The target was the large ribosomal subunit protein uL10 from Bacillota.

Target sequence: MPATKKEKDQAIAELKESFSNAKVIVFTEYRGLNVKSLSALRRKMREAGGRLIVSKNTIATLAARETGLEGLEPFLTGPTALAFGFDDLVSVPKLITQFDKDYKQFQFKGGVVEGTVIGKDDVRNLAELPPREVLLAQVTGGFQASLYGLVNVLHGNIRKLVYAVEAVREKKAQEAS

Starting binder: SEEEEIADRMIENLDRQFDRTERLLDKRKREIDRKGAKAERERKYYDLIKKMFDNNFRKLERLKEEQKELEAMDNS

This is the structural model for those sequences.
Amino acid sequence: MPATKKEKDQAIAELKESFSNAKVIVFTEYRGLNVKSLSALRRKMREAGGRLIVSKNTIATLAARETGLEGLEPFLTGPTALAFGFDDLVSVPKLITQFDKDYKQFQFKGGVVEGTVIGKDDVRNLAELPPREVLLAQVTGGFQASLYGLVNVLHGNIRKLVYAVEAVREKKAQEAS
Amino acid sequence: SEEEEIADRMIENLDRQFDRTERLLDKRKREIDRKGAKAERERKYYDLIKKMFDNNFRKLERLKEEQKELEAMDNS
Repeated sequence: MPATKKEKDQAIAELKESFSNAKVIVFTEYRGLNVKSLSALRRKMREAGGRLIVSKNTIATLAARETGLEGLEPFLTGPTALAFGFDDLVSVPKLITQFDKDYKQFQFKGGVVEGTVIGKDDVRNLAELPPREVLLAQVTGGFQASLYGLVNVLHGNIRKLVYAVEAVREKKAQEAS
Repeated sequence: SEEEEIADRMIENLDRQFDRTERLLDKRKREIDRKGAKAERERKYYDLIKKMFDNNFRKLERLKEEQKELEAMDNS
């Protein structure tokens, strides 16, 4: 039976939370993977601190728009699974790129890092970064890790500004009545 | 209004933060360019950080325009 409006709204809300909480998202095409391989991927995703969600492209499109993500349309064609990484930037891209190498019918399309859309090559480059502990030791006093931190703070502050501007909009709407 | 003042102060602060961060990114880009091919890993990581910065800068500029439009509604 078709989903009700309430069920659709709940699915959208759950995806929005995942979009908002994820440090990285990789968009994958999983058609042709057998059940055993897909189950293995789901288990490895959980072990890596992530989650694999299969979603209808219309639901994912709506959730993305409501979290301020633009430019995902090329990724949301055909059967799509979203690989969310919640704990770090590297574990999920590394897992997905390895699966892409191991399974010919599995492909990834691109991704999102902290709200910024990135291409397929960017996902591969992200997968090649050293483990977090090694990266932190290498960049103690290092300029590159500091720049990532600064830009991530800017991202967080943009989200806060969205809320502040929305409050202005709501105040203006009240005054117009 | 209080809401307008809060948003305006946030915009001013963000403008300064973006300006500072952009200068640091420019400095890092010049360092990487001087190293040439020896800095390929550093360049890939820089390119990612730059994409993130540019995306957020576009969002800031859109929000600044939206705020100006909302404030203009008070001047009738």

None of these binders was made or assayed, so every structure and binding effect below is a prediction.

The first step was R41Y, in the binder's second helix, where Arg41 had no steady target contact. The modelled interaction stayed about the same, and the mutation was dropped. Tyr41 lay against the target's Glu128, Leu129 and Pro130, without evident benefit.

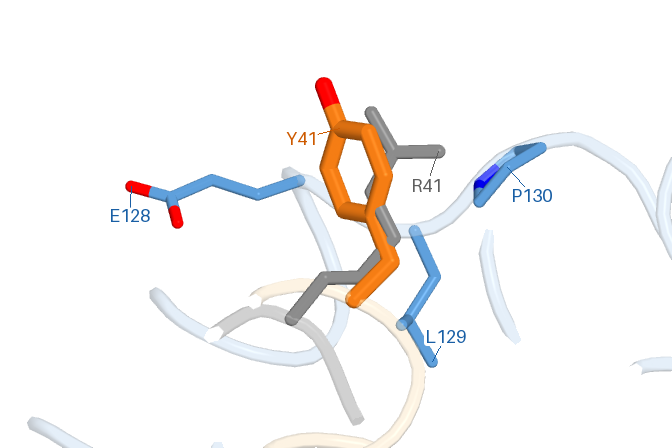
R41Y beside Glu128, Leu129 and Pro130, with the old side chain gray, the new one orange and target residues blue. Here and below, any dashes link polar atoms that lie close in one sampled model; the description keeps to bonds found in a majority of the models.

The second step combined L14E, Y45H and M52H. Leu14, in the first helix, had touched the target's Asn157 and Leu161, Tyr45 its Leu129 and Gln144, and Met52 its Val113, Glu114, Thr116, Tyr148 and Val151. The variant was expected to be a much weaker binder. All three new residues formed hydrogen bonds, but Glu14 lost Leu161 and His52 lost Val113 and Tyr148. Polar bonds probably compensated poorly for nonpolar packing, though no single mutation could be blamed.

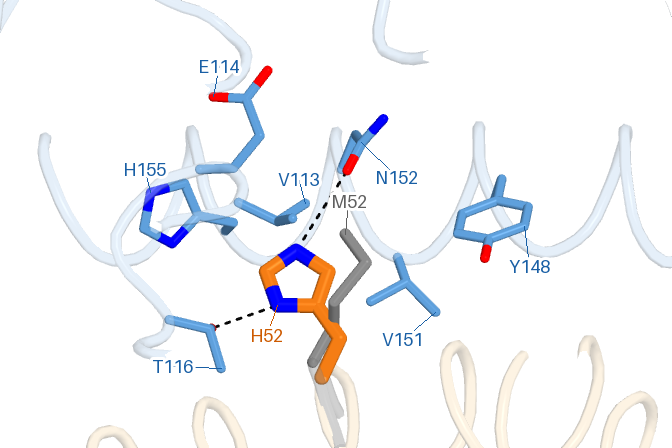
M52H among target residues including Val113, Thr116, Tyr148 and Asn152.

K44L, Y45I and E71D came next. Lys44 had rested on the target's Asn125 and paired with Glu128, Tyr45 had met Leu129 and Gln144, and Glu71 had only grazed Lys172. The modelled interaction hardly changed. Leu44 gave up the salt bridge while Ile45 added the target's Leu135, so a loss and a gain may have cancelled.

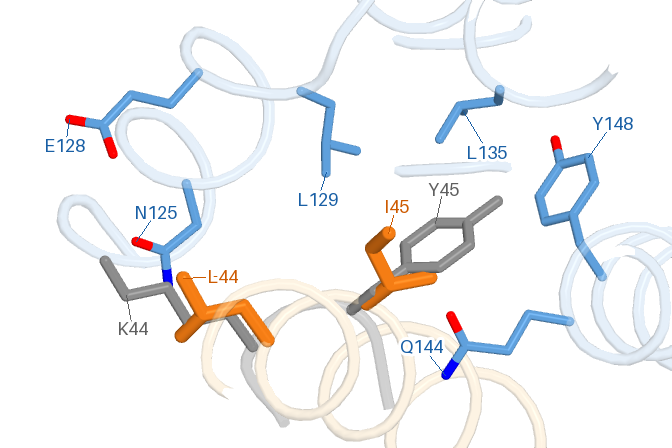
Y45I and K44L near the target's Asn125, Glu128, Leu129 and Leu135.

Step four, L25K, replaced a first-helix leucine that sat against the target's Leu147. The modelled interaction got far weaker, and no reliable pose emerged. This nonpolar spot probably suited leucine much better than a charged side chain.

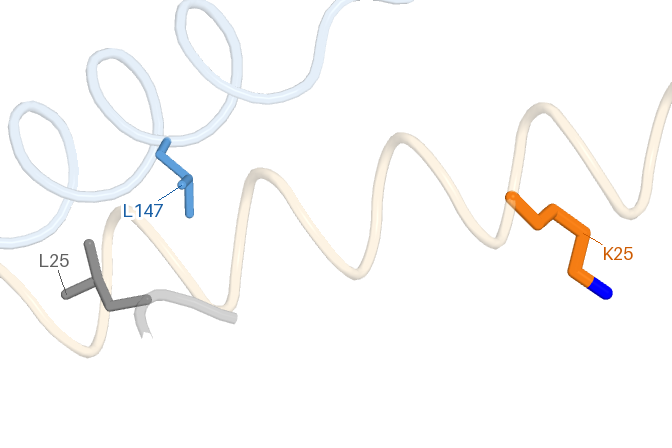
L25K near the target's Leu147, with the variant overlaid on the earlier pose.

In step five, R28H changed an arginine lying on the target's Phe143 and Leu147. The variant was expected to bind about as well as the start, which remained the best design so far. His28 kept both contacts and hydrogen-bonded to Gln144, a partner that water may have served equally well.

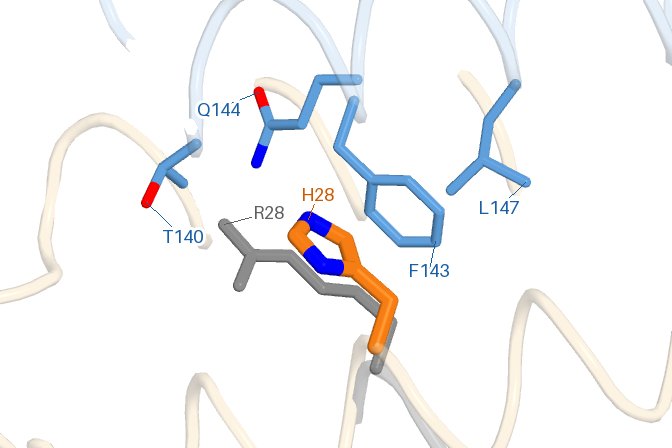
R28H with the target's Phe143, Gln144 and Leu147.

Step six brought E40K, K44I and N56Y, all in the second helix. Glu40 had no steady partner, Lys44 had met the target's Asn125 and Glu128, and Asn56 had hydrogen-bonded to its His155. Expected to be a stronger binder, this became the best design so far. Lys40 found no steady contact, Ile44 kept Asn125, and Tyr56 hydrogen-bonded to the backbone of the target's Glu114. The longer reach of tyrosine may have helped, but the three mutations were never separated.

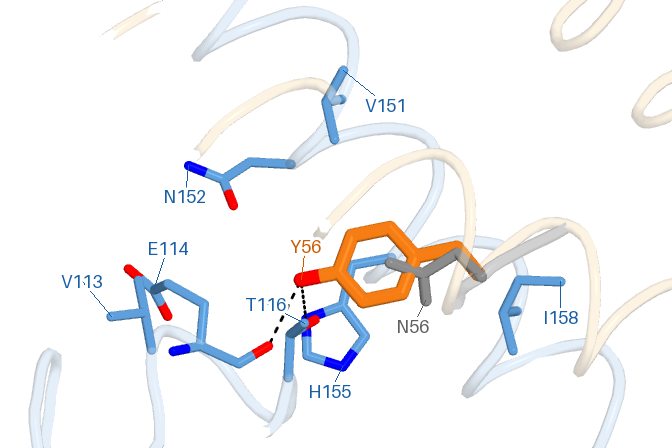
N56Y amid target residues including Glu114, Val151 and His155.

F18W, E31V and Y56T were then made in that design. There, Phe18 and Glu31 had no consistent target contact, while Tyr56 held the Glu114 backbone. The modelled interaction got much weaker. The binder shifted, placing Trp18 against the target's Phe143, Val168, Arg169 and Lys172, and Thr56 against Phe143; Val31 remained unengaged. Losing the tyrosine's bond or enlarging residue 18 could have disturbed the fit.

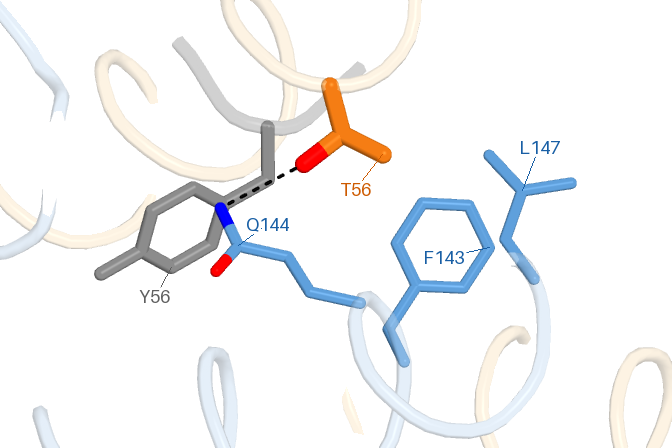
Y56T near the target's Phe143, Gln144 and Leu147, with the old binder overlaid on the new pose.

The eighth step joined L14W, E42H and M52Y. In the best design so far, only Met52 of the three had steady contacts, with the target's Val113, Glu114 and Thr116. The result was expected to be a far weaker binder. It had no dependable pose, perhaps because rigid rings fitted poorly where leucine and flexible methionine had been.

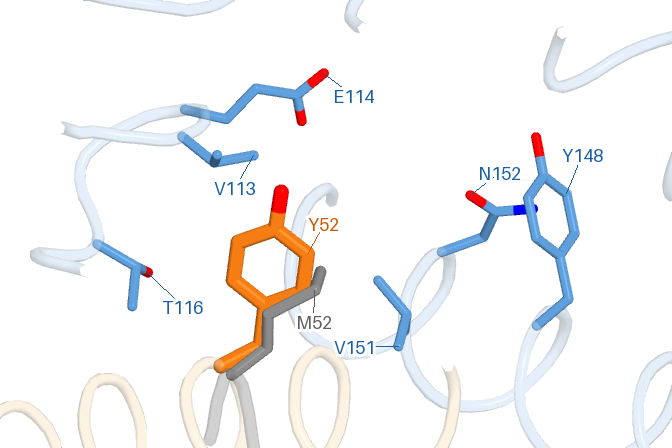
M52Y with target residues including Val113, Glu114 and Thr116.

Step nine tried Y45F, I49T and Q67N. Tyr45 had touched the target's Leu129, whereas Ile49 and Gln67 lacked steady partners in this design. Again the modelled interaction weakened greatly. In an altered pose, Phe45 lay among target residues from Asn125 to Glu133, Thr49 met Leu136 and Thr140, and Asn67 met Leu154. The new contacts seemed to reflect displacement more than improved packing.

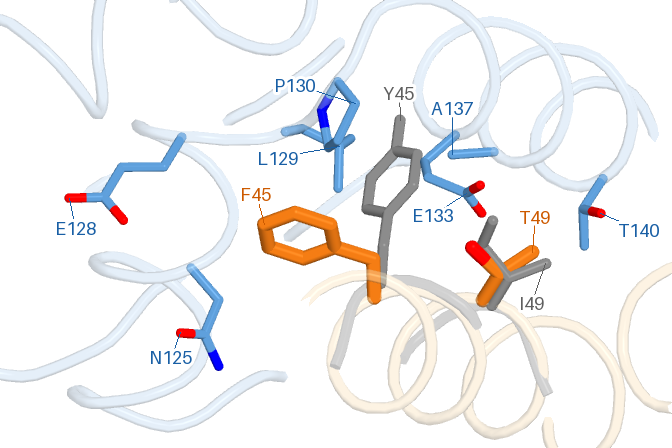
Y45F and I49T near the target's Leu129, Pro130 and Thr140, with the old binder overlaid on the new pose.

Step ten made I49T alone. Although it had no steady contact in the best design so far, Ile49 had originally packed against the target's Leu147, Tyr148 and Val151. This variant was expected to be a much weaker binder, and its placement was uncertain. Threonine is smaller and carries a hydroxyl, probably a poor match for that hydrophobic patch. It could have accounted for the previous loss by itself.

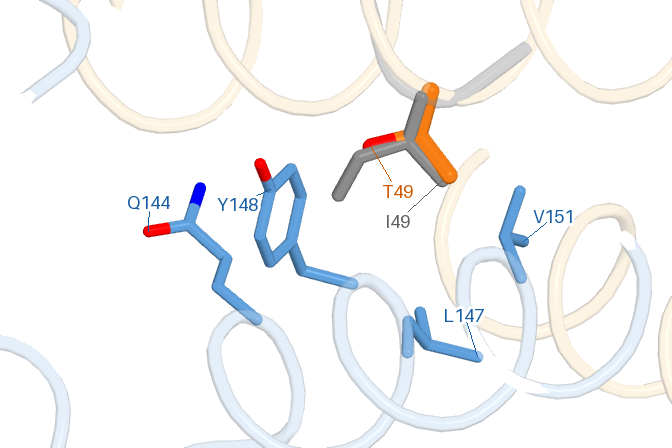
I49T beside the target's Leu147, Tyr148 and Val151, with the variant overlaid on the earlier pose.

Next, E31R reversed the charge of a first-helix residue with no steady target contact. The modelled interaction got far weaker. Arg31 had no steady partner either, so the contacts did not explain the loss.

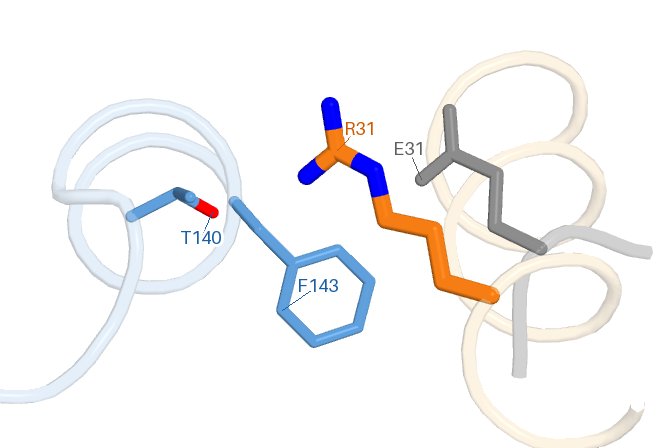
E31R with the target's Thr140 and Phe143.

Step twelve combined A7W, L25W and L48V. Ala7 and Leu25 had no consistent contacts in this design, and Leu48 leaned on the target's Leu126. A much weaker binder was expected from this set. No trustworthy pose was found; two bulky tryptophans may have crowded the first helix against the target, or valine may have been too short.

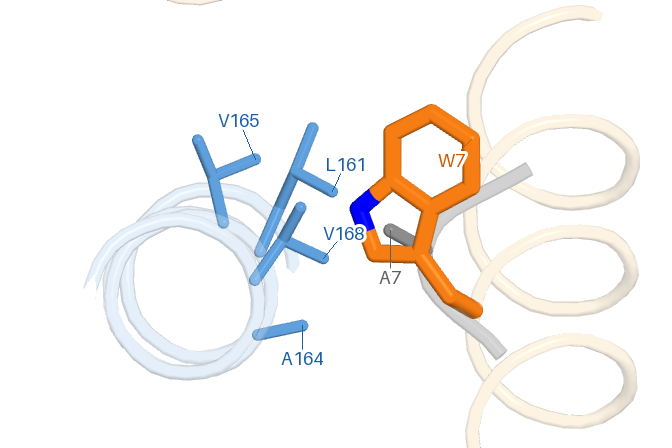
A7W near the target's Leu161, Ala164 and Val168, with the variant overlaid on the earlier pose.

Step thirteen returned to R41Y, now in the design from step six, where Arg41 still lacked a steady partner. The modelled interaction got stronger, and the mutation was kept. Tyr41 covered the target's Leu129 and Pro130, while the binder's Ala7 gained contact with Ala164 and its Leu24 with Phe143. Since the same mutation had been neutral at first, its value apparently depended on the step-six mutations, perhaps on nearby Ile44 forming a shared nonpolar surface.

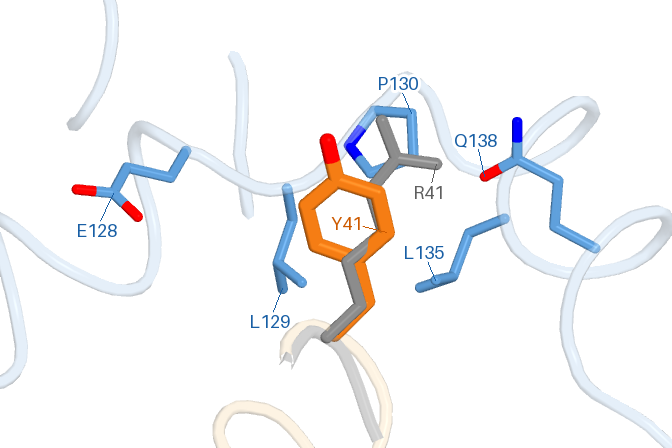
R41Y with target residues including Leu129 and Pro130.

L24R, I44L and K51Y followed. Leu24 had packed on the target's Phe143 and Leu147, Ile44 on Asn125 and Leu129, and Lys51 had formed a salt bridge with Asp122. The variant was expected to be a far weaker binder and had no reliable pose. Adding charge to a hydrophobic patch and removing an ion pair were both plausible causes.

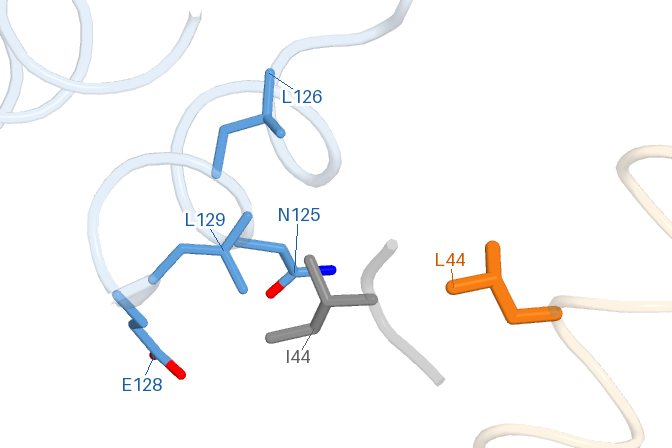
I44L near the target's Asn125 and Leu129, with the variant overlaid on the earlier pose.

In step fifteen, Y45M replaced a tyrosine that by then touched the target's Gln144 and Tyr148. The modelled interaction got stronger, giving a new best design so far. Met45 kept Tyr148 and reached the target's Leu89 and Leu129, although the binder's Leu24 lost Phe143. An unbranched, flexible, nonpolar chain probably settled among these leucines more easily than a ring.

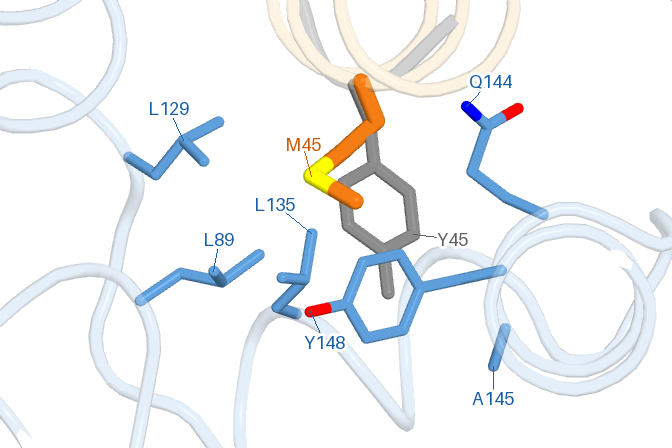
Y45M among target residues including Leu89, Leu129 and Tyr148.

Step sixteen, L63F, changed a second-helix residue nestled against the target's Leu161, Val162 and Val165. It was expected to give a weaker binder and was not kept. Phe63 retained the first two contacts but lost Val165, suggesting that a flat ring matched this surface less well.

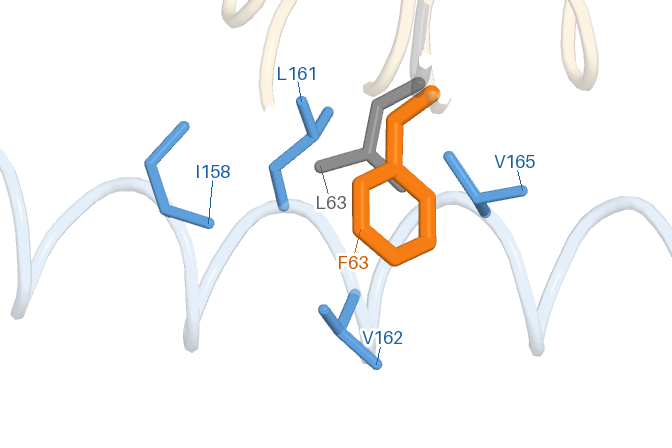
L63F with the target's Leu161, Val162 and Val165.

Step seventeen was L14S, at the leucine touching the target's Asn157 and Leu161. The modelled interaction was essentially unchanged, and leucine stayed. Ser14 only brushed Asn157, so the leucine's packing apparently mattered little in this design.

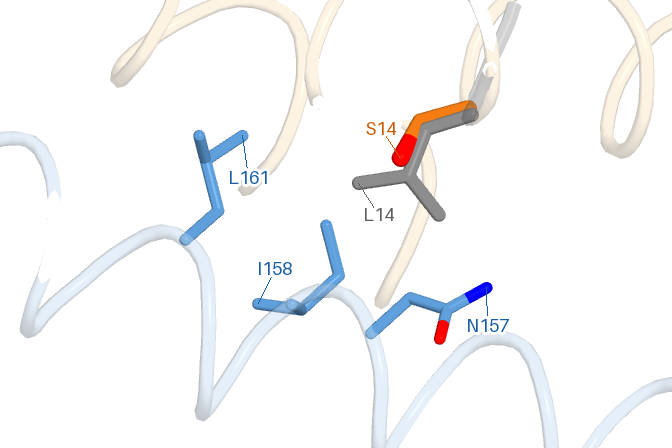
L14S beside the target's Asn157, Ile158 and Leu161.

The best design overall came from step fifteen and carried E40K, R41Y, K44I, Y45M and N56Y. It was expected to be a much stronger binder than the start, with a confidently modelled interface.

Final binder: SEEEEIADRMIENLDRQFDRTERLLDKRKREIDRKGAKAKYERIMYDLIKKMFDNYFRKLERLKEEQKELEAMDNS

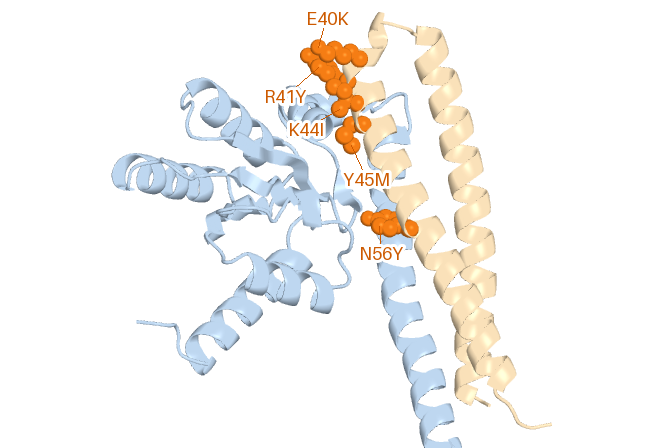
The final complex, with the target pale blue, the binder pale orange and the side chains that differ from the start as orange spheres.

The predictions favored a binder that covered the target's hydrophobic helical face from Leu147 to Val168 with well-fitted nonpolar side chains. Binder Ile49 lay on Leu147, Tyr148 and Val151, with Met52 and Phe53 alongside and Leu63 farther along at Leu161, Val162 and Val165. Around the target's Leu129, the favored arrangement was a tyrosine at binder position 41 and a flexible methionine at 45, in the company of Ile44.

Polar partners completed the final model: binder Lys40 paired with target Glu128, Lys51 with Asp122, Arg62 with Glu70, Glu66 with Arg169 and Glu4 with Lys172, while Tyr56 hydrogen-bonded to His155 and the Glu114 backbone. Their separate contributions were not established.

The predictions disfavored lysine at binder position 25, threonine at 49, phenylalanine at 63 and, for unclear reasons, arginine at 31. Rings at 52 and tryptophans in the first helix also fared badly, though only in combinations. Position 28 tolerated histidine and position 14 serine, and extra hydrogen bonds did not by themselves promise stronger predicted binding.